Q: The target is an NAD-dependent epimerase/dehydratase domain-containing protein from Bilophila.

Target sequence: MRILVTGGAGFIGSHLVRALLRQGDEVVVFDRVPVPHLLQDIMDSITYVQGDSASDLDLYRAVATNGIEGIFHLGALMAGVCEQNPPLAFQVNFRSTQVLLDAAVACGVKRFFFMSSISLYSPTSVEPVPEDAPKDPATIYGQTKLAGEHLLRWYADNHGIDSRGIRPTWVWGPNRTNGLTTQYTTGLVDSIARGGEVHVDNPDERGDWIYIHDTIKAMLLVWNAEKPAQRFYTVCGSVHTLREVAELTNRLCPETKVTYAEHSANTSPYACSFDDSAIRKELGYAPEWSIEDSVKDYIRVVMGRD

Starting minibinder: NYYGMSPEQRKAFEEFKKEADKLYEEFEKEAKKTDDPEEKLKLFRESNDKLAELWDKLSDEFEEIKKKAQ

Modelled complex:
């Protein structure tokens, strides 16, 4: 299949592009950066289209002129950035989705994958948060994802687009440099792995950590399913505090001096625990990456260590 | 800062969410009353125009709050 990946030069996108190539797909990457450094070693294996998700014309051309048969829409402004700039959040996260769906209809695109998020649920929801819990996002980012889910439903119902997606938890792993939770996940592990002194300000902060490889597997399980019973699936890894992961990382990197604030409260705008039983039961999803194996893999990949 | 928003920005965002939820619910109710594709498209366009207006209002409120907090 010839697949357009928006945000394909980013964290999740760069891992997805490699996975799509391995399964034999033709990949067209759409991203705003002039030089996609995370993809440089595979540039000969992809078509790279530089464009701006805030430009209706750039999005439409990417679909209309590249023979696109399927779309993974990952390009979005992240939490924090959305809160600082609501007009851009609307244009990039909501309007871009609408334009891509219009182009998909016009060009006969067969399948559309939307990257949603657990951020569309209230942080005060009863945990583990079920998929049918009321959607009451605490962030502008979460609200743009909820609005995007409404768009996907409307286009599926009225234009017959095969629309699919996941609502992942805290996605972390190599190449993550942006997003509200980066400093609490990838940044934490990375800091301890590099040595020196590290102070953990929020040790009791907890959430569900899903490693990048499990995230990509879940995305492909949903994408490759014959007839998924649901449009969107919550996808989880495992629940940990920052203290638990920092202690684990420090055991593997004992030269680093790690200190902890005495107490902290959860400050995350997200609930901590979610029910992903639907994707497990229907599609056979199971996380393959324990937190320990994930930390070991991260250190190996990023630090070049065994 | 409540989830990266001032208390005033939080209040504006909560009002926006209530209005957006009402808009979506009304659109769904009206769309279910008809099988006519042209009427569904008209309802969809009207709903999206109103949503864009709500978003513009929220954006203006956020900028006004920022100016006052300098």
């Amino acid at each position: 299949m010839r697949i357009l990946v928006t945000g394909g030069a980013g964290f999740i996108g760069s891992h997805l592009v490699r996975a799509l190539l391995r399964q034999g797909d033709e990949v067209v990457v759409f991203d705003r950066v002039p030089v996609p450094h995370l993809l440089q070693d595979i540039m000969d294996s992809i078509t790279y289209v530089q464009g701006d998700s805030a430009s209706d014309l750039d999005l439409y051309r990417a679909v209309a002129t590249n023979g696109i048969e399927g779309i993974f829409h990952l390009g979005a402004l992240m939490a924090g950035v959305c809160e600082q700039n609501p007009p851009l959040a609307f244009q990039v996260n909501f309007r871009s989705t609408q334009v891509l769906l219009d182009a998909a209809v016009a060009c006969g695109v067969k399948r559309f994958f939307f990257m949603s998020s657990i951020s569309l649920y209230s942080p005060t929801s009863v945990e583990p948060v079920p998929e049918d819990a009321p959607k009451d996002p605490a962030t502008i980012y979460g609200q743009t994802k909820l609005a995007g889910e409404h768009l996907l439903r409307w286009y599926a119902d009225n234009h017959g687009i095969d629309s699919r997606g996941i609502r992942p938890t805290w996605v972390w792993g190599p190449n993550r440099t942006n997003g509200l939770t980066t400093q609490y996940t990838t940044g934490l592990v990375d800091s301890i792995a590099r040595g020196g002194e590290v102070h953990v300000d929020n040790p009791d902060e907890r959430g569900d950590w899903i490693y990048i490889h499990d995230t990509i597997k879940a995305m492909l399980l949903v994408w490759n399913a014959e007839k998924p019973a649901q449009r969107f699936y919550t996808v989880c890894g495992s629940v940990h505090t920052l203290r638990e992961v920092a202690e684990l990382t420090n055991r593997l990197c004992p030269e680093t001096k790690v200190t902890y604030a005495e107490h902290s409260a959860n400050t995350s705008p997200y609930a901590c625990s979610f029910d992903d039983s639907a994707i497990r039961k229907e599609l056979g999803y199971a996380p393959e990456w324990s937190i320990e194996d994930s930390v070991k893999d991260y250190i190996r990949v990023v630090m070049g260590r065994d | 800062n409540y989830y990266g928003m001032s208390p005033e920005q939080r209040k504006a965002f909560e009002e926006f969410k209530k209005e957006a939820d009402k808009l979506y619910e009304e659109f769904e109710k009206e769309a279910k009353k008809t099988d006519d594709p042209e009427e569904k498209l008209k309802l969809f366009r009207e709903s999206n125009d109103k949503l864009a207006e709500l978003w513009d209002k929220l954006s203006d409120e956020f900028e006004e709050i920022k100016k006052k907090a300098q």

All structures and changes in binding here are computed predictions, not measurements.

What does the binder edit W55G do?

A: It ranks far lower than the start, which remains the working design. W55, on binder helix 2, lies against target P86, F90, I140, Q143 and T144. With glycine the binder has no reliable placement, probably because nothing replaces the large ring covering this mostly nonpolar patch.

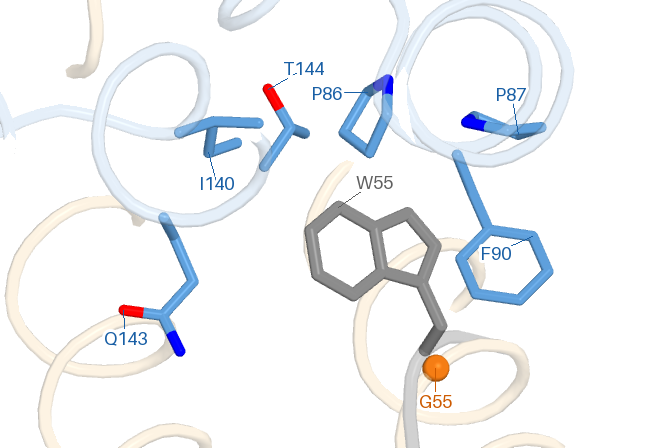
W55G laid onto the earlier pose near target P86, F90 and I140, with the old side chain gray, the new residue orange and target residues blue. Only one of the repeated predictions is pictured each time, with dashes for its possible hydrogen bonds; the text goes by what most predictions agree on, which may be fewer bonds.

Q: What about K17R, on helix 1?

A: It is predicted to be very damaging. The lysine forms a salt bridge with target D136 and a hydrogen bond to the backbone of P137. Arginine keeps the charge, yet the pose becomes uncertain, so its broader tip may fit poorly here.

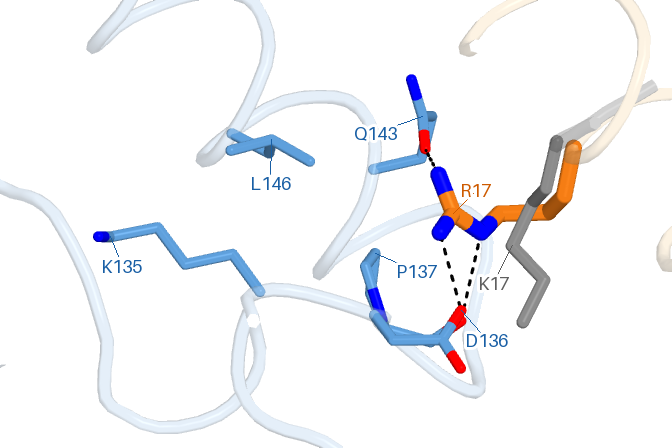
K17R beside target D136 and P137.

Q: How do E14V and S59A fare together?

A: They are tolerated, ranking about the same, and are not kept. Valine removes a negative charge near target D136 but makes no lasting contact. On helix 2, alanine touches target P87 just as serine does.

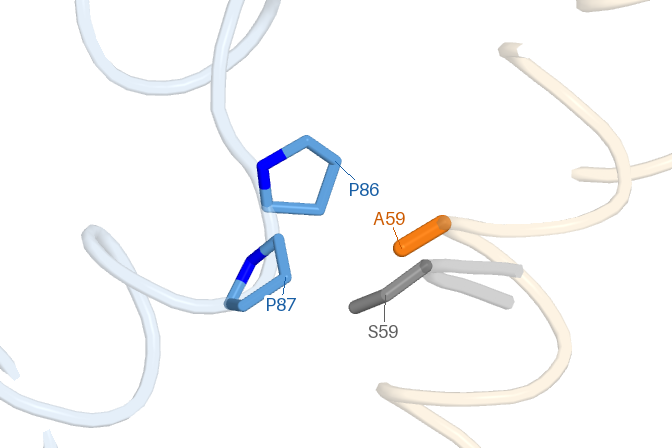
S59A next to target P86 and P87.

Q: And Y24K with F44Y?

A: The pair ranks far lower. On helix 1, Y24 rests against target H150 and hydrogen-bonds to R153; on helix 2, F44 nestles among target L151, W154 and Y155. The variant has no dependable pose. Losing one ring or adding a hydroxyl to the other could be responsible.

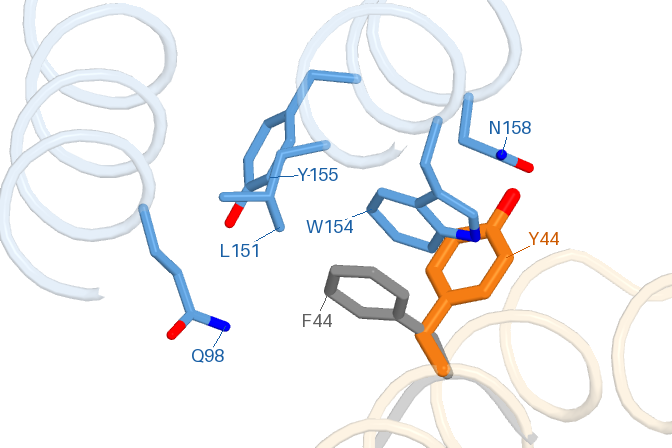
F44Y overlaid on the earlier pose, among target L151, W154 and Y155.

Q: What happens with F16I?

A: The ranking falls sharply. F16, on helix 1, touches only target Q143, yet isoleucine leaves the binder's position unresolved. That contact hardly explains so large a loss; the ring may also support the binder's own fold.

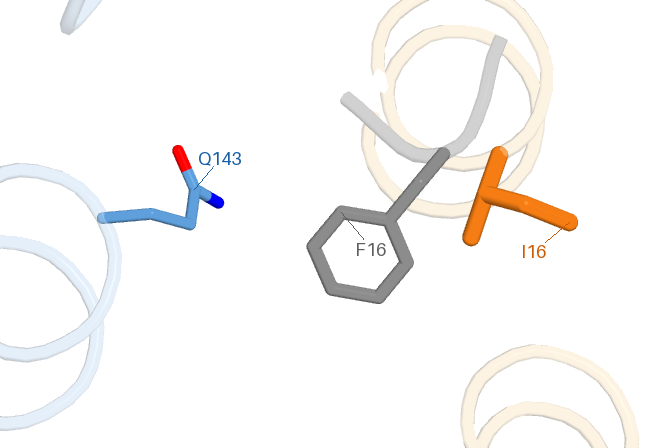
F16I placed on the earlier pose beside target Q143.

Q: How does a round of Y3H, F13L and W55F go?

A: It is predicted to be strongly damaging. Loop residue Y3 meets target S268 and P269, while F13, on helix 1, covers target A138, T139, I140 and Q143, sharing the last two with binder W55. No convincing pose emerges. Three smaller side chains may leave gaps, but their effects cannot be separated.

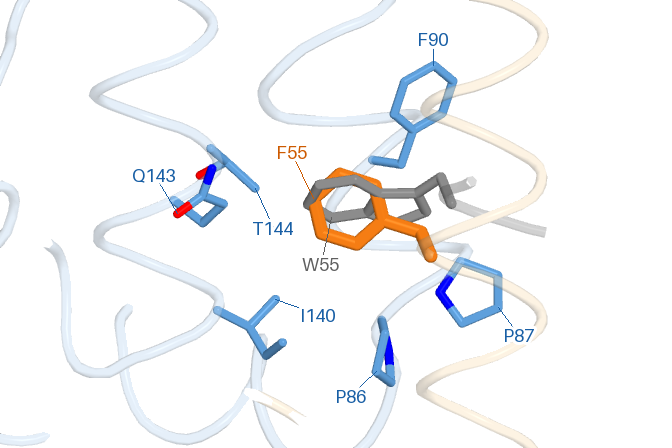
W55F with target P86, F90, I140 and T144.

Q: What of R10I, F13M and L58F?

A: They rank far lower. Isoleucine cannot make R10's hydrogen bond from helix 1 to the backbone of target A138, methionine lacks F13's ring, and phenylalanine adds bulk where L58, on helix 2, grazes target I140. Any of these might explain why the binder cannot be placed reliably.

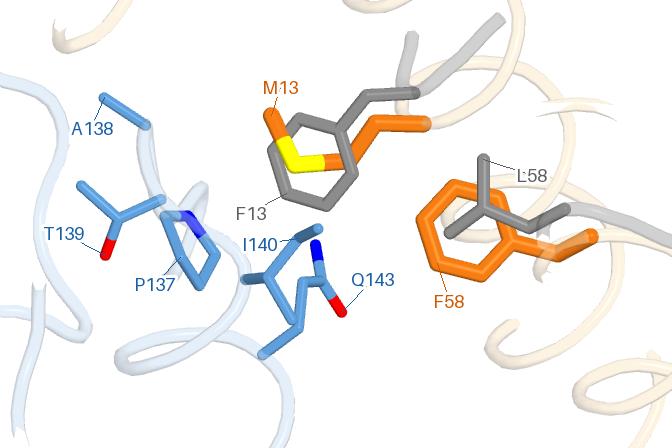
F13M and L58F around target A138, T139, I140 and Q143.

Q: What does A31V do?

A: It ranks higher and gives a new working design. Alanine at this helix 1 position makes no consistent target contact, whereas valine reaches target W154. Its extra methyl groups plausibly help bury that aromatic ring.

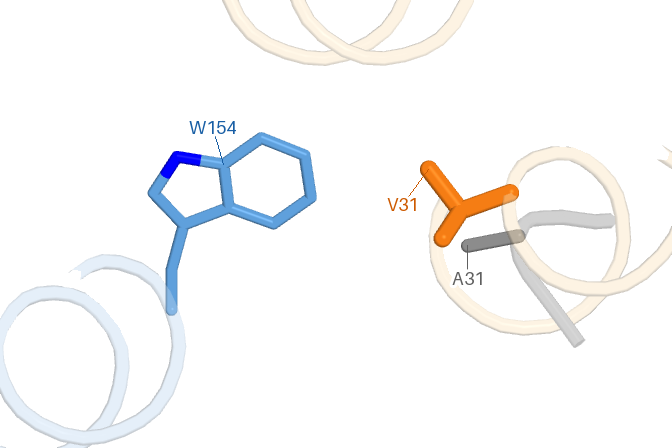
A31V beside target W154.

Q: How about F13M, W55Y and F62I?

A: Together they are predicted to be very damaging. The original rings span the surface around target I140 and P86, with binder F62 meeting the proline from helix 2. The variant's pose is doubtful, perhaps because that surface needs those shapes, though no single edit can be blamed.

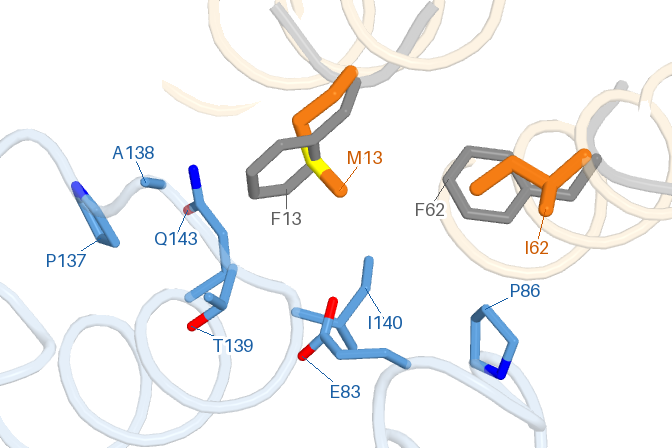
F13M and F62I near target P86, T139 and I140.

Q: And N1Q, R10S and F27V?

A: This round ranks far lower. Binder position 1 makes no regular contact either way. Serine loses the hydrogen bond to target A138, and valine loses F27's contact from helix 1 to target W154. Binder V31 also leaves W154, and K17 stops resting against target P137. New contacts, binder Y2 with target A138 and binder E28 with target R153, apparently cannot compensate.

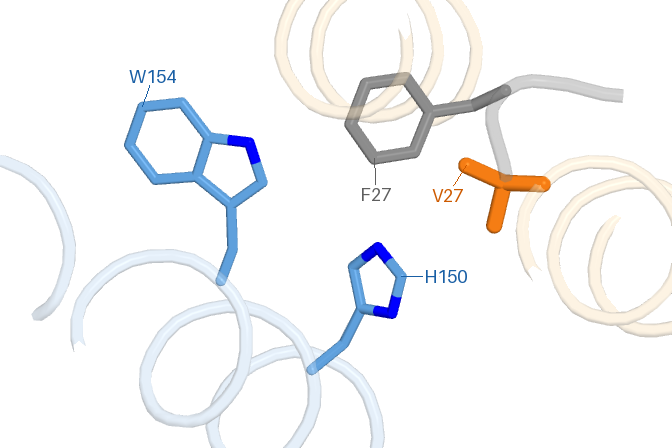
F27V with target H150 and W154.

Q: What does F27K do alone?

A: It ranks far below the working design. Lysine only brushes target W154, the binder shifts, and its K17 loses packing against target P137. A flexible, charged chain seems a poor substitute for a ring against tryptophan.

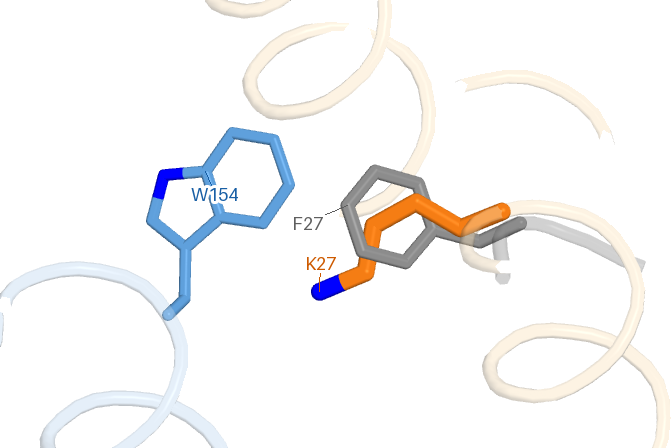
F27K next to target W154.

Q: How do F13L and K40H fare?

A: The prediction is strongly damaging. F13 covers target A138 to I140, and K40, on helix 2, lies along target W154; with both changed, no trustworthy pose remains. Every round replacing F13 does badly, though always alongside other edits.

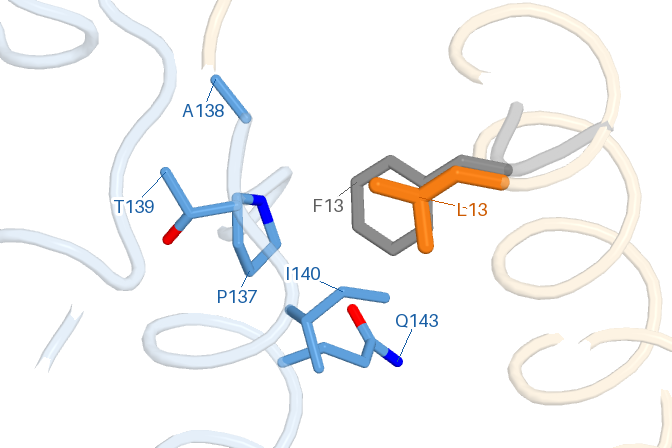
F13L superposed on the earlier pose, near target A138, T139 and I140.

Q: What about N1S, K33A and L41E?

A: They are predicted to be advantageous, and all three join the working design. Binder positions 1 and 33 have no stable target contact before or after. On helix 2, L41 skims target W154, whereas glutamate hydrogen-bonds to target H159. Binder R45 also gains a salt bridge with target D102. These polar links may explain the gain, although L41E is not tested alone.

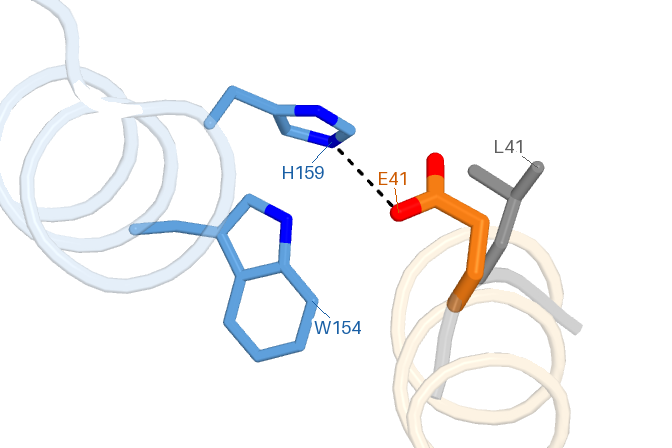
L41E with target W154 and H159.

Q: What comes of A52T?

A: It is tolerated, with little change in rank, and is not adopted. Either residue touches target F90 from helix 2. Binder V31 and K40 lose contact with target W154, and binder W55 stops pressing against target P86, so the contacts do not explain the level result.

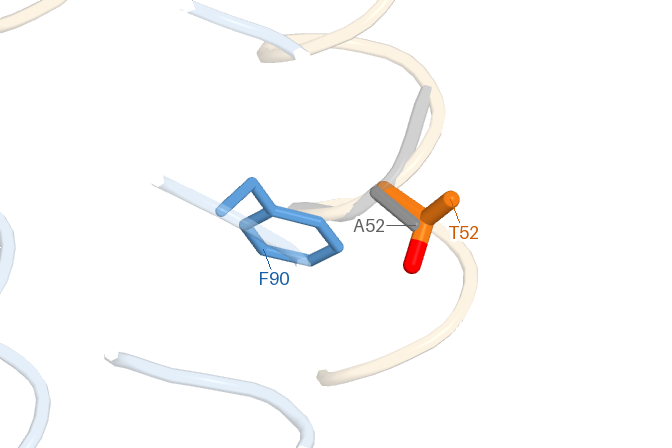
A52T beside target F90.

Q: And Y3I?

A: The rank holds about level, so tyrosine stays. In the working design it touches target P269, while isoleucine also reaches target T139 and L180. More contacts from this loop bring no evident benefit.

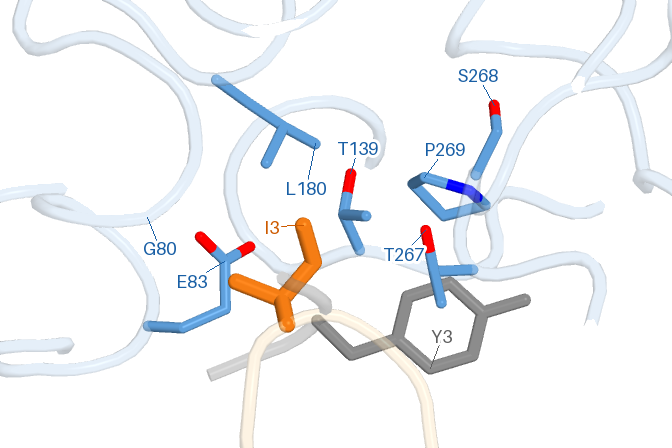
Y3I among target T139, L180 and P269.

Q: How does N48L with L51F turn out?

A: The pair ranks higher and enters the working design. Both sit on helix 2. Leucine keeps asparagine's contact with target F94 and adds Q98; phenylalanine keeps target F90 and F94 and adds A147. Fuller nonpolar packing probably suits this aromatic patch, though each edit's share is unknown.

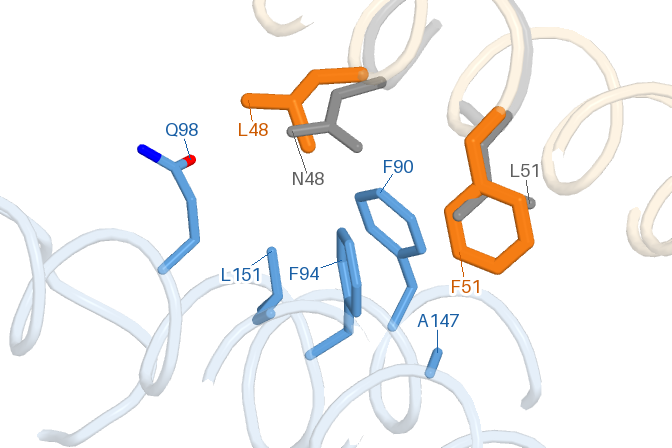
N48L and L51F with target F90, F94, Q98 and A147.

Q: What do Y2H, Y3N and G4K do?

A: They are tolerated, ranking about the same, and are left out. Histidine reaches target L180, Y184 and T267 to P269, where Y2 has no persistent contact. Meanwhile, binder position 3 loses target S268 and P269, and position 4 loses its backbone hydrogen bond to target Q84. The gains and losses may cancel.

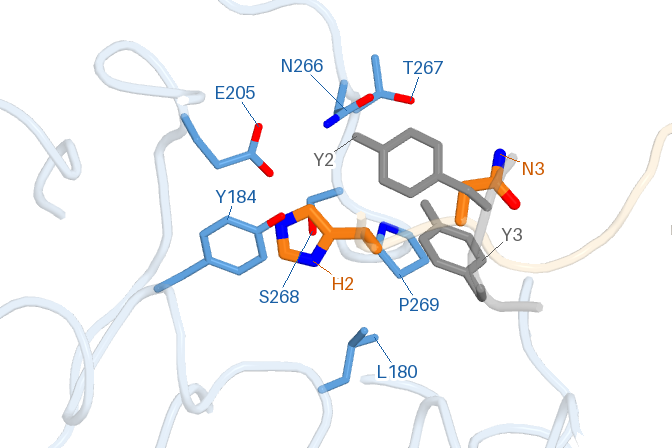
Y2H and Y3N near target L180, Y184, S268 and P269.

Q: Which design ranks highest overall?

A: The one carrying N1S, A31V, K33A, L41E, N48L and L51F. It ranks far higher than the start, and its interface is predicted with confidence.

Final sequence: SYYGMSPEQRKAFEEFKKEADKLYEEFEKEVKATDDPEEKEKLFRESLDKFAELWDKLSDEFEEIKKKAQ

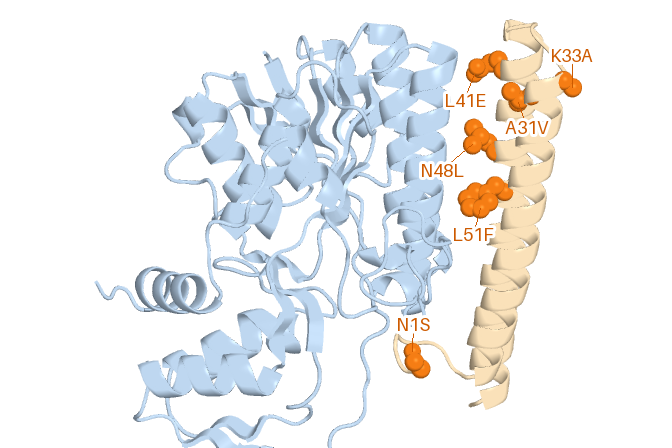
The final complex, with the target pale blue, the binder pale orange and side chains that differ from the start as orange spheres.

Q: What does this target want from a binder?

A: The predictions favor a broad, largely aromatic face on both helices. Single edits support keeping binder W55 against target F90 and I140, F27 against target W154, and F16 beside target Q143. The case for binder F13, Y24, F44 and F62 rests on combined edits. Fuller nonpolar packing is favored with V31 at target W154, and with L48 and F51 together around target F94.

Around that face, the predictions favor matched polar partners: lysine at binder position 17 for target D136 and, less certainly, R10 for the target A138 backbone, E41 for target H159 and R45 for target D102. They argue against stripping out the central rings, putting lysine at position 27, or assuming arginine can replace K17. The binder's N-terminal loop accepts some variation, but without predicted gain.